Client: The target is 5-oxoprolinase subunit PxpB from Bacillales, and its sequence is: MDYLFHPLGDNAVIIELGEDINLETHQKVNMVTTLFDEQPFEWMIEYVPAFTTVTVFYDPLKISDFSSHTLPYDYVCGQLKPLLESLKIGEFSSERIVEIPVCYGGELGPDLEYVAEYNGLTPEEVIHIHSSGDYLVYMIGFAPGFPYIGGMSEKIATPRRESPRLKIPAGSVGIAGKQTGIYPIETPGGWQLIGRTPIKLFRPDDKSPSLLKAGDKIRFKPITIEEYKQWKEDVSDKNH
The starting minibinder, which serves as the first baseline, is: RRWRQWLRPLLQGLEAALSLFDDEELLFTEDEFIAYIEAAAREYGPDDDPDEVDEEIARSRRVAEALFAEYERRRR

Predicted complex (target, then binder):
Amino acid sequence: MDYLFHPLGDNAVIIELGEDINLETHQKVNMVTTLFDEQPFEWMIEYVPAFTTVTVFYDPLKISDFSSHTLPYDYVCGQLKPLLESLKIGEFSSERIVEIPVCYGGELGPDLEYVAEYNGLTPEEVIHIHSSGDYLVYMIGFAPGFPYIGGMSEKIATPRRESPRLKIPAGSVGIAGKQTGIYPIETPGGWQLIGRTPIKLFRPDDKSPSLLKAGDKIRFKPITIEEYKQWKEDVSDKNH
Amino acid sequence: RRWRQWLRPLLQGLEAALSLFDDEELLFTEDEFIAYIEAAAREYGPDDDPDEVDEEIARSRRVAEALFAEYERRRR
């Protein structure tokens, strides 16, 4: 991973991960912050991610170097360098593909017909296009477990609703402009709702509370209302 | 469970989204995002300190409003 170190005062280092604000640079920031959450250093007080940087605050008093006159900044950089160089965007072949079951239309997707009409398609064509796509999770933001997803066909792109709904159920799958997404919790919102998944995207009690993470691939699998109900029951009875 | 650790990335995600996406591509309006902060904080915030939850909601609201105001100024 390409990076630059800059000193900030006498107790912090700025890790610059890109020159421009773009999705690739944001993915690098997320990878670094995930690594720090999983493997914090004893000398690390905290880190602060930003658009293109991660700033690491360290405690110089916890830094020990019995064999040299290394300044705390240089020691911290030396510890960070091999860790950052081990991170590689797109190199890991263990890319996860998460299959998301979606019951399209009806009460679970009340805007499906509007999306179809807006684009000169049938509802069945919208379902086929949406479920046949290869999707990439760019980042998790806005809310716990809320994915930003790329790869939706422009053929089903539809503007937000003019009048947002007051209560969008958790698991609702929607379209807003050229993007698709999944509401992880019940909230107000203006997305065109085309379906709903029975899977929970955010489970705060799990070791990894968000089902999805940056770099995951998604495939939507159309399911019937009977399958949706069965999926809900199977999750409830799993620990019986 | 450190619920503030989830709220802080939420505000950072908003800042990134406002920098990366046009109005037509944004997933939330300002009002929707503020409602989402409140819903998340009440559901996942500490039960034993409701004043802390309310205080963090108010702080997060002010940060979000400032970010949206700056976003609007950039779009002129």

Consultant: Structures and outcomes alike are computed here; nothing comes from a binding assay.

Client: For the mutant with leucine 10 to isoleucine, glutamate 32 to phenylalanine and tyrosine 44 to tryptophan, which way does binding to the target move?

Consultant: Downward: predicted binding deteriorates, and the baseline stands. In the baseline, the binder's Glu32 on helix 2 forms a salt bridge with the target's Arg160 and hydrogen-bonds to the backbone of its Gly190. Tyr44, further along that helix, lies against the target's Pro144, Ile185, Phe202 and Pro204. Leu10 on helix 1 has no steady contact. The mutant has no reliable predicted placement on the target. Phenylalanine cannot replace glutamate's charge, which may contribute, but the three replacements are not separated.

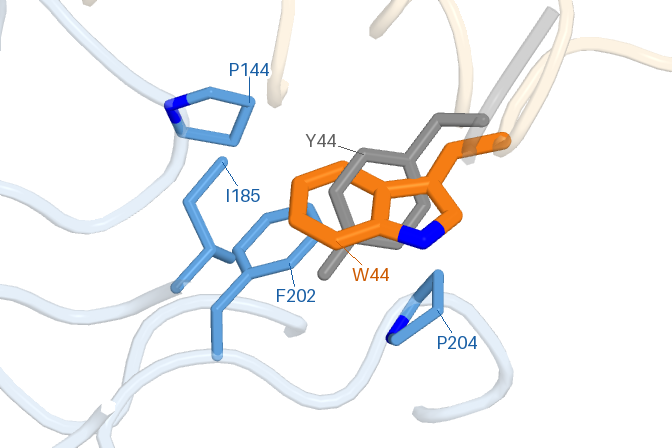
Tyrosine 44 to tryptophan, with the old side chain in gray, the new one in orange and the target's Pro144, Ile185, Phe202 and Pro204 in blue. These views use one predicted model apiece and draw its polar contacts as dashes; some don't hold up in repeat predictions, and the text doesn't count them.

Client: Consider alanine 39 to serine with alanine 40 to valine. Does the pair raise, lower or preserve binding?

Consultant: Raises it, by prediction, and this mutant becomes the baseline. Both alanines sit on helix 2 and only graze the target, around Pro144, Ile185 and Glu186. Ser39 now hydrogen-bonds to the target's Thr187 and rests against it, while Val40 packs on Ile185. A small hydroxyl facing a threonine and a larger greasy group beside an isoleucine are both sensible matches, though the pair's effect can't be divided.

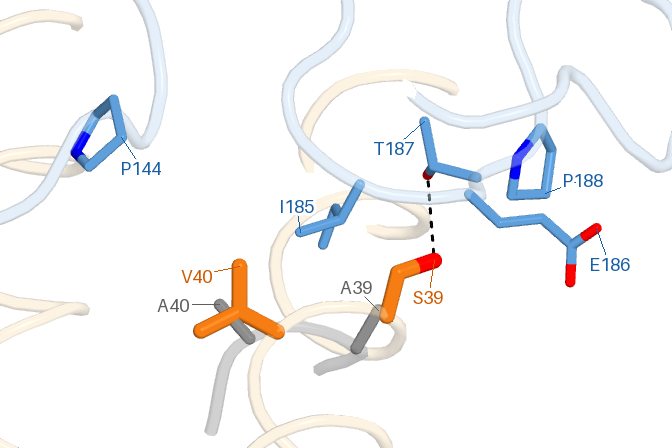
Alanine 39 to serine and alanine 40 to valine, near the target's Pro144, Ile185, Glu186, Thr187 and Pro188.

Client: Classify leucine 26 to valine as affinity-enhancing, affinity-reducing or neutral.

Consultant: Affinity-reducing, by prediction, so the baseline is unchanged. Leu26 lies in the loop between the helices and makes only slight contact with the target's Arg160 and Ala176. With valine, the model finds no dependable way to seat the binder. Such light contacts do not explain the loss.

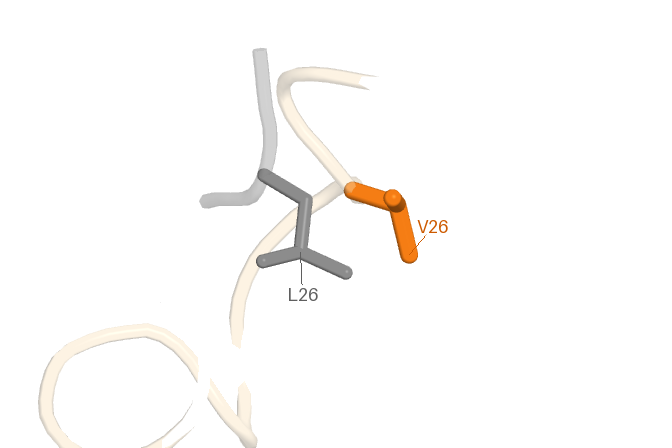
Leucine 26 to valine, with no target residue close enough to be drawn.

Client: For tyrosine 36 to arginine, what is the direction of change?

Consultant: Downward: binding is predicted to weaken, and the replacement is not kept. Tyr36 on helix 2 lies against the target's Pro184, Ile185 and Thr187. Once arginine takes its place, those contacts can't be modelled with confidence. Arginine's charge is probably a poor match for a largely greasy patch that the tyrosine ring covers.

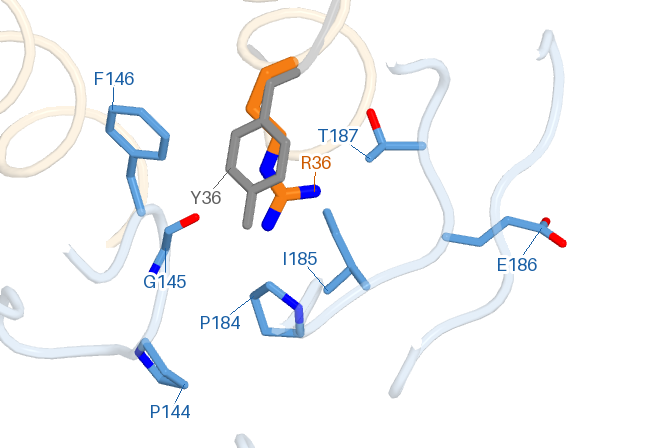
Tyrosine 36 to arginine, laid onto the earlier design's position, near the target's Pro184, Ile185 and Thr187.

Client: Now leucine 20 to tyrosine, glutamate 25 to aspartate and glutamate 32 to arginine together. Do they raise, lower or preserve binding?

Consultant: They lower it, according to the prediction, and the baseline holds. Leu20, near the end of helix 1, packs on the target's Phe51; Glu25, in the loop, just reaches Gln179; Glu32 holds its salt bridge to Arg160. None of these contacts is reliably retained. Arginine at 32 would set positive charge against the target's positive Arg160, a likely contributor, although the mutant tests all three replacements at once.

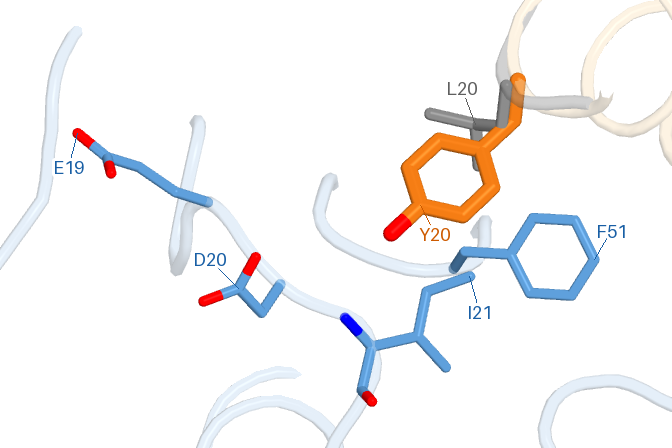
Leucine 20 to tyrosine, laid onto the earlier design's position, near the target's Glu19, Asp20, Ile21 and Phe51.

Client: And glutamate 32 to alanine by itself: enhancing, reducing or neutral?

Consultant: Strongly affinity-reducing, by prediction; the baseline keeps its glutamate. This replacement is alone, so the loss belongs to position 32. Alanine can offer neither the salt bridge to the target's Arg160 nor the side-chain hydrogen bond to the backbone of Gly190, and the modelled complex loses its definition. The missing charge is the likeliest reason.

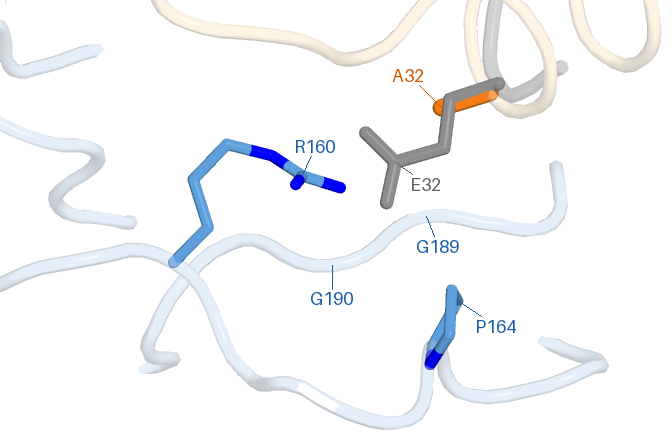
Glutamate 32 to alanine, laid onto the earlier design's position, near the target's Arg160, Pro164, Gly189 and Gly190.

Client: For alanine 35 to aspartate, serine 39 to leucine and tyrosine 44 to phenylalanine, which way does binding go?

Consultant: Downward, in the prediction, and none of the three is carried forward. All sit on helix 2. Ala35 packs on the target's Pro188, Ser39 hydrogen-bonds to Thr187, and Tyr44 covers Ile185, Phe202 and Pro204. The mutant has no trustworthy docked position. Leucine cannot make serine's hydrogen bond, which may matter, but the blame can't be assigned to one replacement.

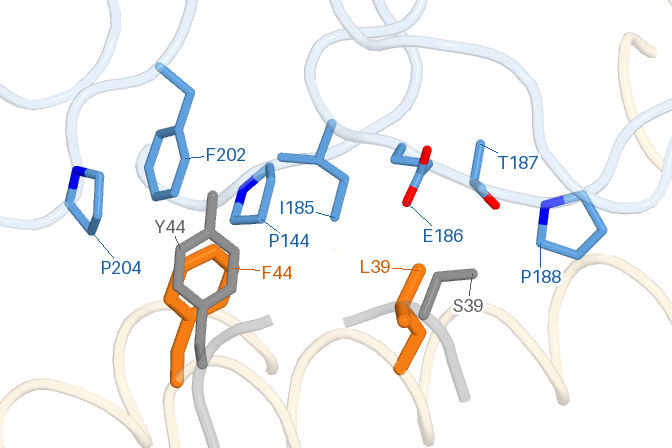
Tyrosine 44 to phenylalanine and serine 39 to leucine, near the target's Ile185, Thr187, Phe202 and Pro204.

Client: Consider proline 9 to leucine with tyrosine 36 to valine. Raise, lower or preserve?

Consultant: Preserves it, as far as the prediction can tell, so the baseline is not replaced. Pro9 on helix 1 leaves the target's Gly141, and Leu9 only brushes Thr33, Tyr47 and Pro49. Val36 keeps Thr187 but gives up Pro184 and Ile185, as expected of a smaller side chain. The binder also shifts: Arg2 gains a hydrogen bond to the backbone of the target's Pro204, and Phe21 reaches Met139, while Tyr44 loses Ile185. These gains may offset the losses.

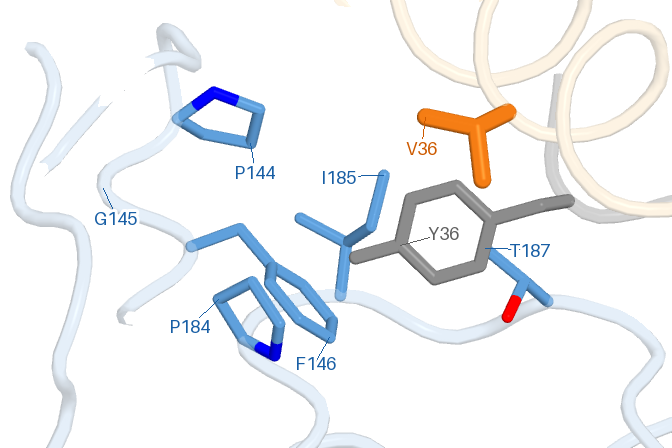
Tyrosine 36 to valine, near the target's Phe146, Pro184, Ile185 and Thr187.

Client: Classify phenylalanine 21 to leucine, leucine 26 to isoleucine and glutamate 32 to asparagine.

Consultant: Affinity-reducing, by prediction, and the baseline stays put. In the loop, Phe21 packs on the target's Tyr148 and Leu26 lightly meets Arg160 and Ala176; Glu32 pairs with Arg160. The mutant's interface can't be modelled reliably. Asparagine is polar but uncharged, so it cannot form the salt bridge, a plausible part of the loss among three simultaneous replacements.

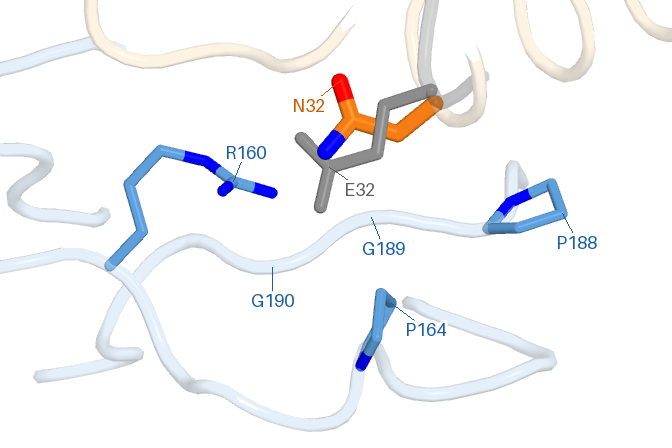
Glutamate 32 to asparagine, laid onto the earlier design's position, near the target's Arg160, Gly189 and Gly190.

Client: For threonine 29 to aspartate, alanine 35 to arginine and tyrosine 44 to leucine, what is the direction?

Consultant: Downward: the predicted binding is poorer, and the baseline remains. Thr29 in the loop packs on the target's Arg160, Ala35 on Pro188, and Tyr44 on Ile185, Phe202 and Pro204. None of those contacts survives with confidence. Leucine gives up tyrosine's aromatic ring and hydroxyl, one possible cause, but the group can't be untangled.

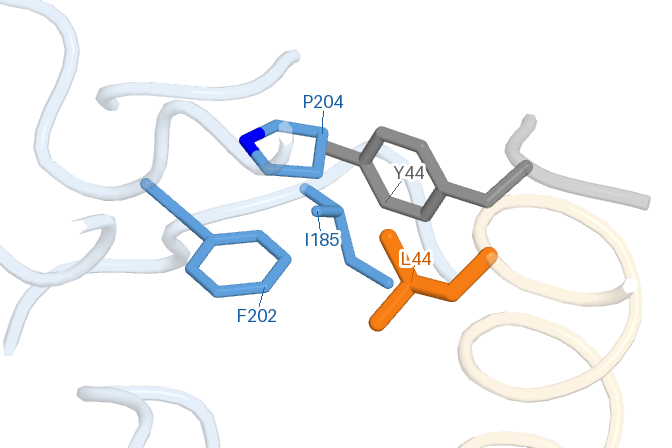
Tyrosine 44 to leucine, near the target's Ile185, Phe202 and Pro204.

Client: Does leucine 10 to phenylalanine raise, lower or preserve binding?

Consultant: Lowers it, by prediction, so Leu10 stays in the baseline. This helix 1 residue has no steady target contact to lose, yet the mutant cannot be placed convincingly. The contacts don't account for that.

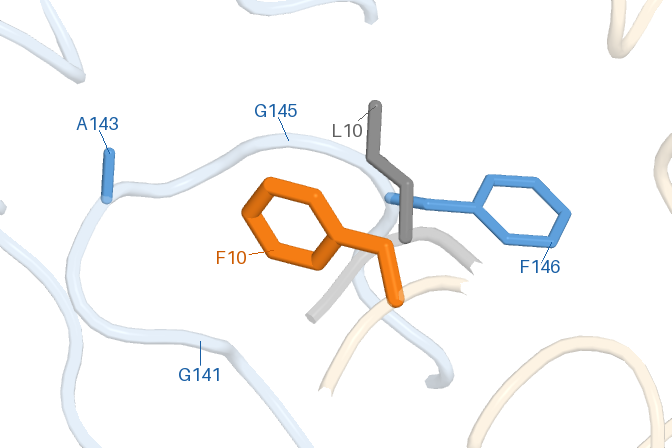
Leucine 10 to phenylalanine, laid onto the earlier design's position, near the target's Gly141, Ala143, Gly145 and Phe146.

Client: Glutamine 12 to alanine with alanine 16 to isoleucine: enhancing, reducing or neutral?

Consultant: Neutral, within what the prediction can resolve, and the baseline is retained. Both are on helix 1. Gln12 has no steady contact, whereas Ala12 meets the target's Phe57. At 16, the alanine packs on Phe51 and the isoleucine on Met139 instead. One greasy contact seems to be traded for another.

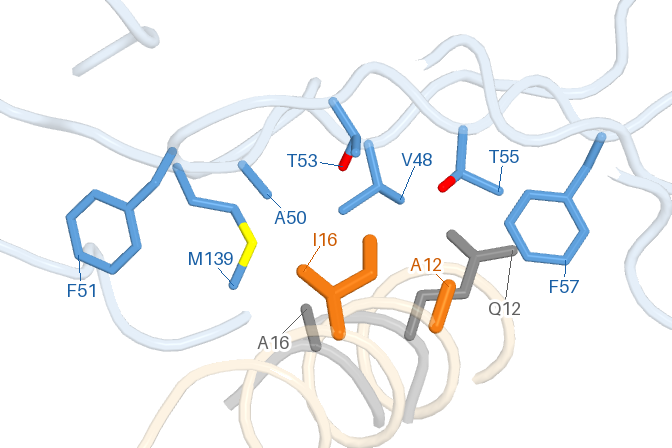
Alanine 16 to isoleucine and glutamine 12 to alanine, near the target's Phe51, Phe57 and Met139.

Client: For proline 9 to glycine, glutamine 12 to isoleucine and phenylalanine 28 to methionine, which way?

Consultant: Upward, and by a large margin in the prediction; this mutant is the new baseline. Gly9 trades proline's packing on the target's Gly141 for a light touch on Phe142. Ile12 begins only near Leu8, and Met28, in the loop, still packs on Phe146. The binder shifts, and Arg2's side chain gains hydrogen bonds to the backbone of the target's Pro204 and Asp206. Glu25 gains a backbone hydrogen bond to Gln179, while Tyr44 loses Ile185. The new polar contacts probably help, but no single replacement can claim the gain.

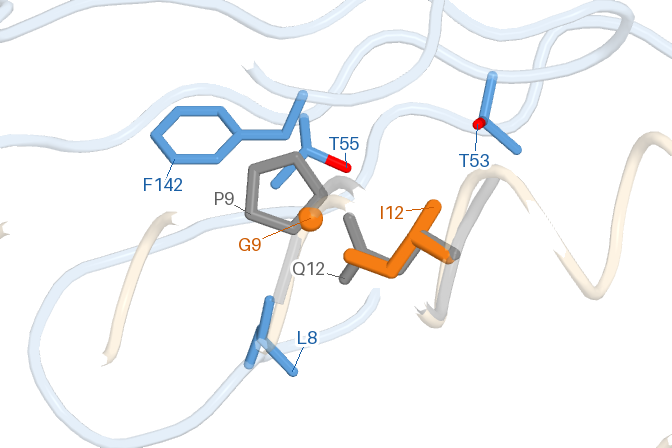
Glutamine 12 to isoleucine and proline 9 to glycine, with the old binder laid onto the new position, near the target's Leu8, Thr53, Thr55 and Phe142.

Client: Consider glutamate 43 to glutamine. Raise, lower or preserve?

Consultant: Raises it, by prediction, and glutamine enters the baseline. Glu43 on helix 2 has no steady contact; Gln43's side chain hydrogen-bonds to the backbone of the target's Glu186. Val40 loses its packing on Ile185. Removing a negative charge near an acidic target residue probably helps.

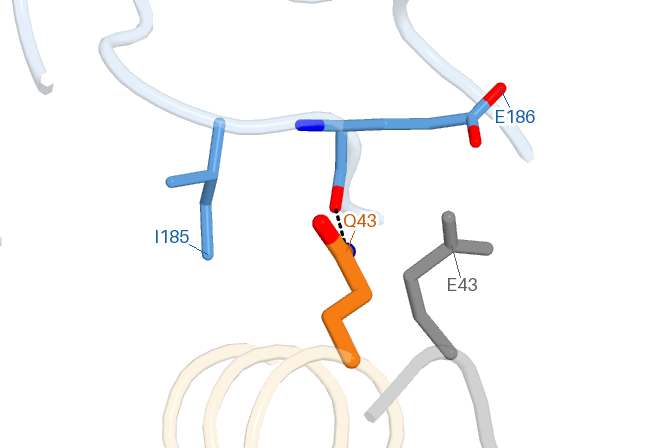
Glutamate 43 to glutamine, near the target's Ile185 and Glu186.

Client: Classify isoleucine 12 to leucine, alanine 16 to glycine and leucine 27 to lysine.

Consultant: Affinity-reducing, by prediction, and all three are left out of the baseline. Leu12 keeps isoleucine's contacts with the target's Pro49, Ala50 and Phe142. Gly16 retains only a touch on Phe51, losing those on His26 and Met139. In the loop, Lys27 gains hydrogen bonds to the backbone of Pro147 and Thr180 but loses packing on Phe146. Lysine's charge may suit that greasy contact poorly, though the replacements came together.

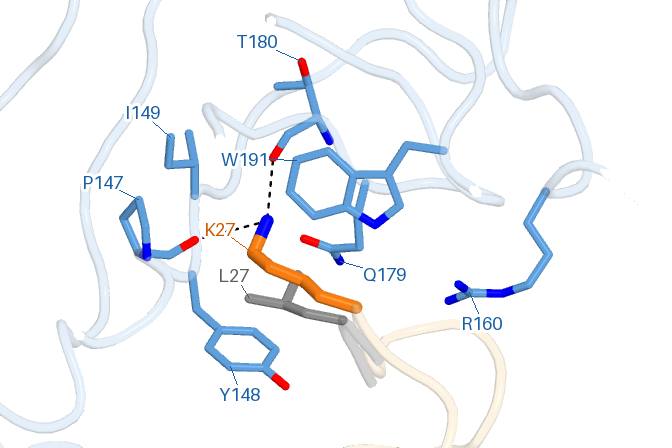
Leucine 27 to lysine, near the target's Pro147, Tyr148, Thr180 and Trp191.

Client: For arginine 2 to lysine, threonine 29 to tryptophan and tyrosine 36 to methionine, what is the direction?

Consultant: Sharply downward, by prediction, so the baseline is kept. Lys2 merely touches the target's Pro204, without arginine's hydrogen bonds to the backbone there and at Asp206. Trp29 packs more firmly on Arg160. Met36 gains Phe146 but loses Pro184 and tyrosine's hydrogen bond to the backbone of Pro144; Phe21 also drops Tyr138 and Met139. Lost polar contacts are a reasonable explanation, without singling out one replacement.

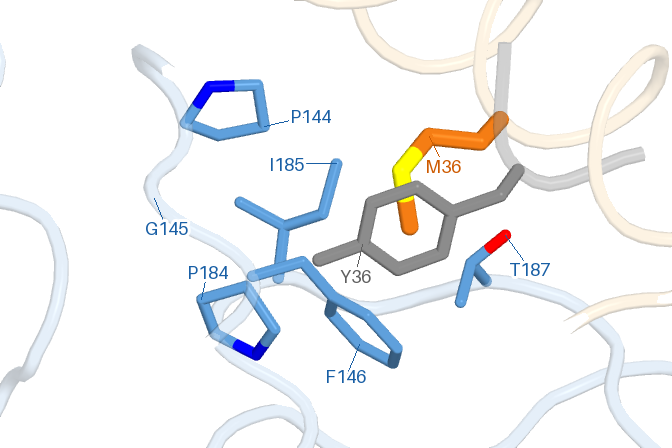
Tyrosine 36 to methionine, near the target's Pro144, Phe146, Pro184, Ile185 and Thr187.

Client: Does glutamate 32 to arginine, now alone, raise, lower or preserve binding?

Consultant: Lowers it greatly, in the prediction, and Glu32 stays. The salt bridge to the target's Arg160 and the hydrogen bond to Gly190's backbone go, and no firm placement replaces them. Two positive side chains would likely repel each other.

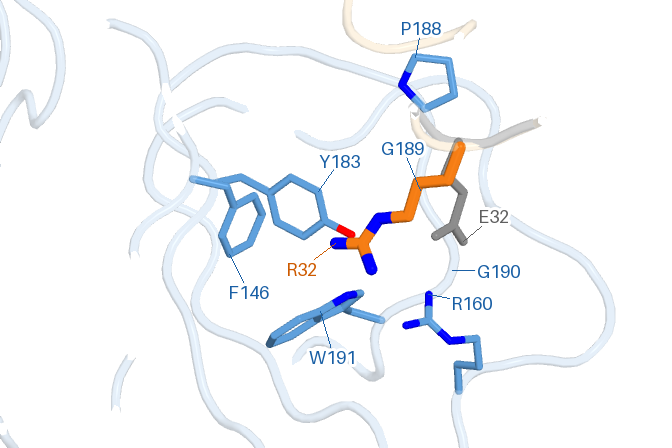
Glutamate 32 to arginine, laid onto the earlier design's position, near the target's Arg160, Gly189, Gly190 and Trp191.

Client: Isoleucine 12 to tyrosine, alanine 16 to valine and tyrosine 36 to histidine: enhancing, reducing or neutral?

Consultant: Affinity-reducing, by prediction, and the baseline survives. Tyr12 gains a hydrogen bond to the target's His26 but leaves Pro49 and Phe142. Val16 packs on Ile21, His26 and Met139. His36 keeps the hydrogen bond to Pro144's backbone and gains Phe146, but loses Pro184 and Thr187. With contacts both won and lost, they don't settle the cause.

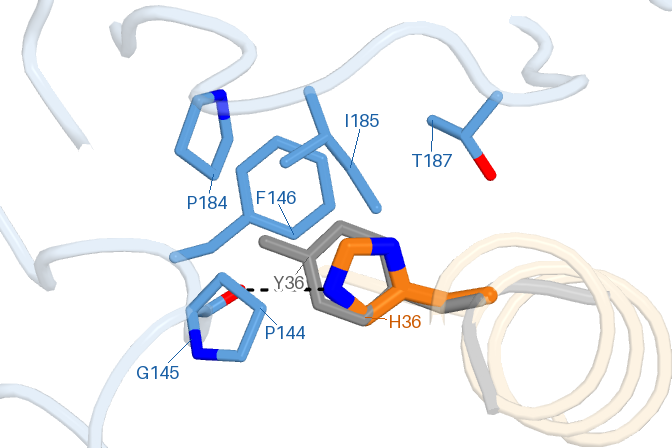
Tyrosine 36 to histidine, near the target's Pro144, Phe146, Pro184, Ile185 and Thr187.

Client: Which design is best overall?

Consultant: The baseline set by glutamate 43 to glutamine. It also carries proline 9 to glycine, glutamine 12 to isoleucine, phenylalanine 28 to methionine, alanine 39 to serine and alanine 40 to valine. It is predicted to bind far better than the starting design, and its sequence is: RRWRQWLRGLLIGLEAALSLFDDEELLMTEDEFIAYIESVARQYGPDDDPDEVDEEIARSRRVAEALFAEYERRRR

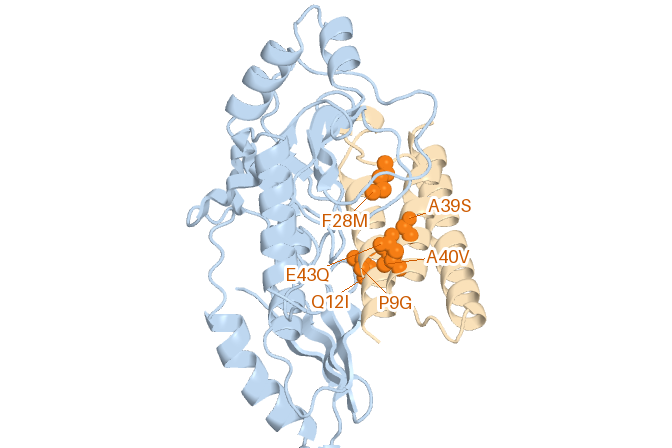
The whole final complex, with the target in pale blue, the binder in pale orange and the side chains that differ from the start as orange spheres.

Client: What, then, does this target want from a binder?

Consultant: Above all, the predictions favor an acidic side chain at binder position 32, facing the target's Arg160. Alanine and arginine each fail there alone, and phenylalanine and asparagine fail in company; aspartate is untested. Position 36 favors tyrosine against Pro184, Ile185 and Thr187. Arginine alone is worse there, methionine and histidine sit in weaker mutants, and valine is tolerated alongside a change at 9. Tyrosine also looks best at 44, by Phe202 and Pro204, though its three replacements were never tested alone.

Around them, the predictions favor a small hydroxyl at 39 for Thr187, a greasy side chain at 40 near Pro144, and neutral glutamine at 43 for Glu186's backbone. Arginine at 2, greasy side chains at 12 and 27, and methionine at 28 belong to the best design, but their separate contributions are unproven. Leucines 10 and 26 are best left alone, even without strong contacts to explain why. The clearest things to avoid are losing the negative charge at 32 and putting arginine at 32 or 36.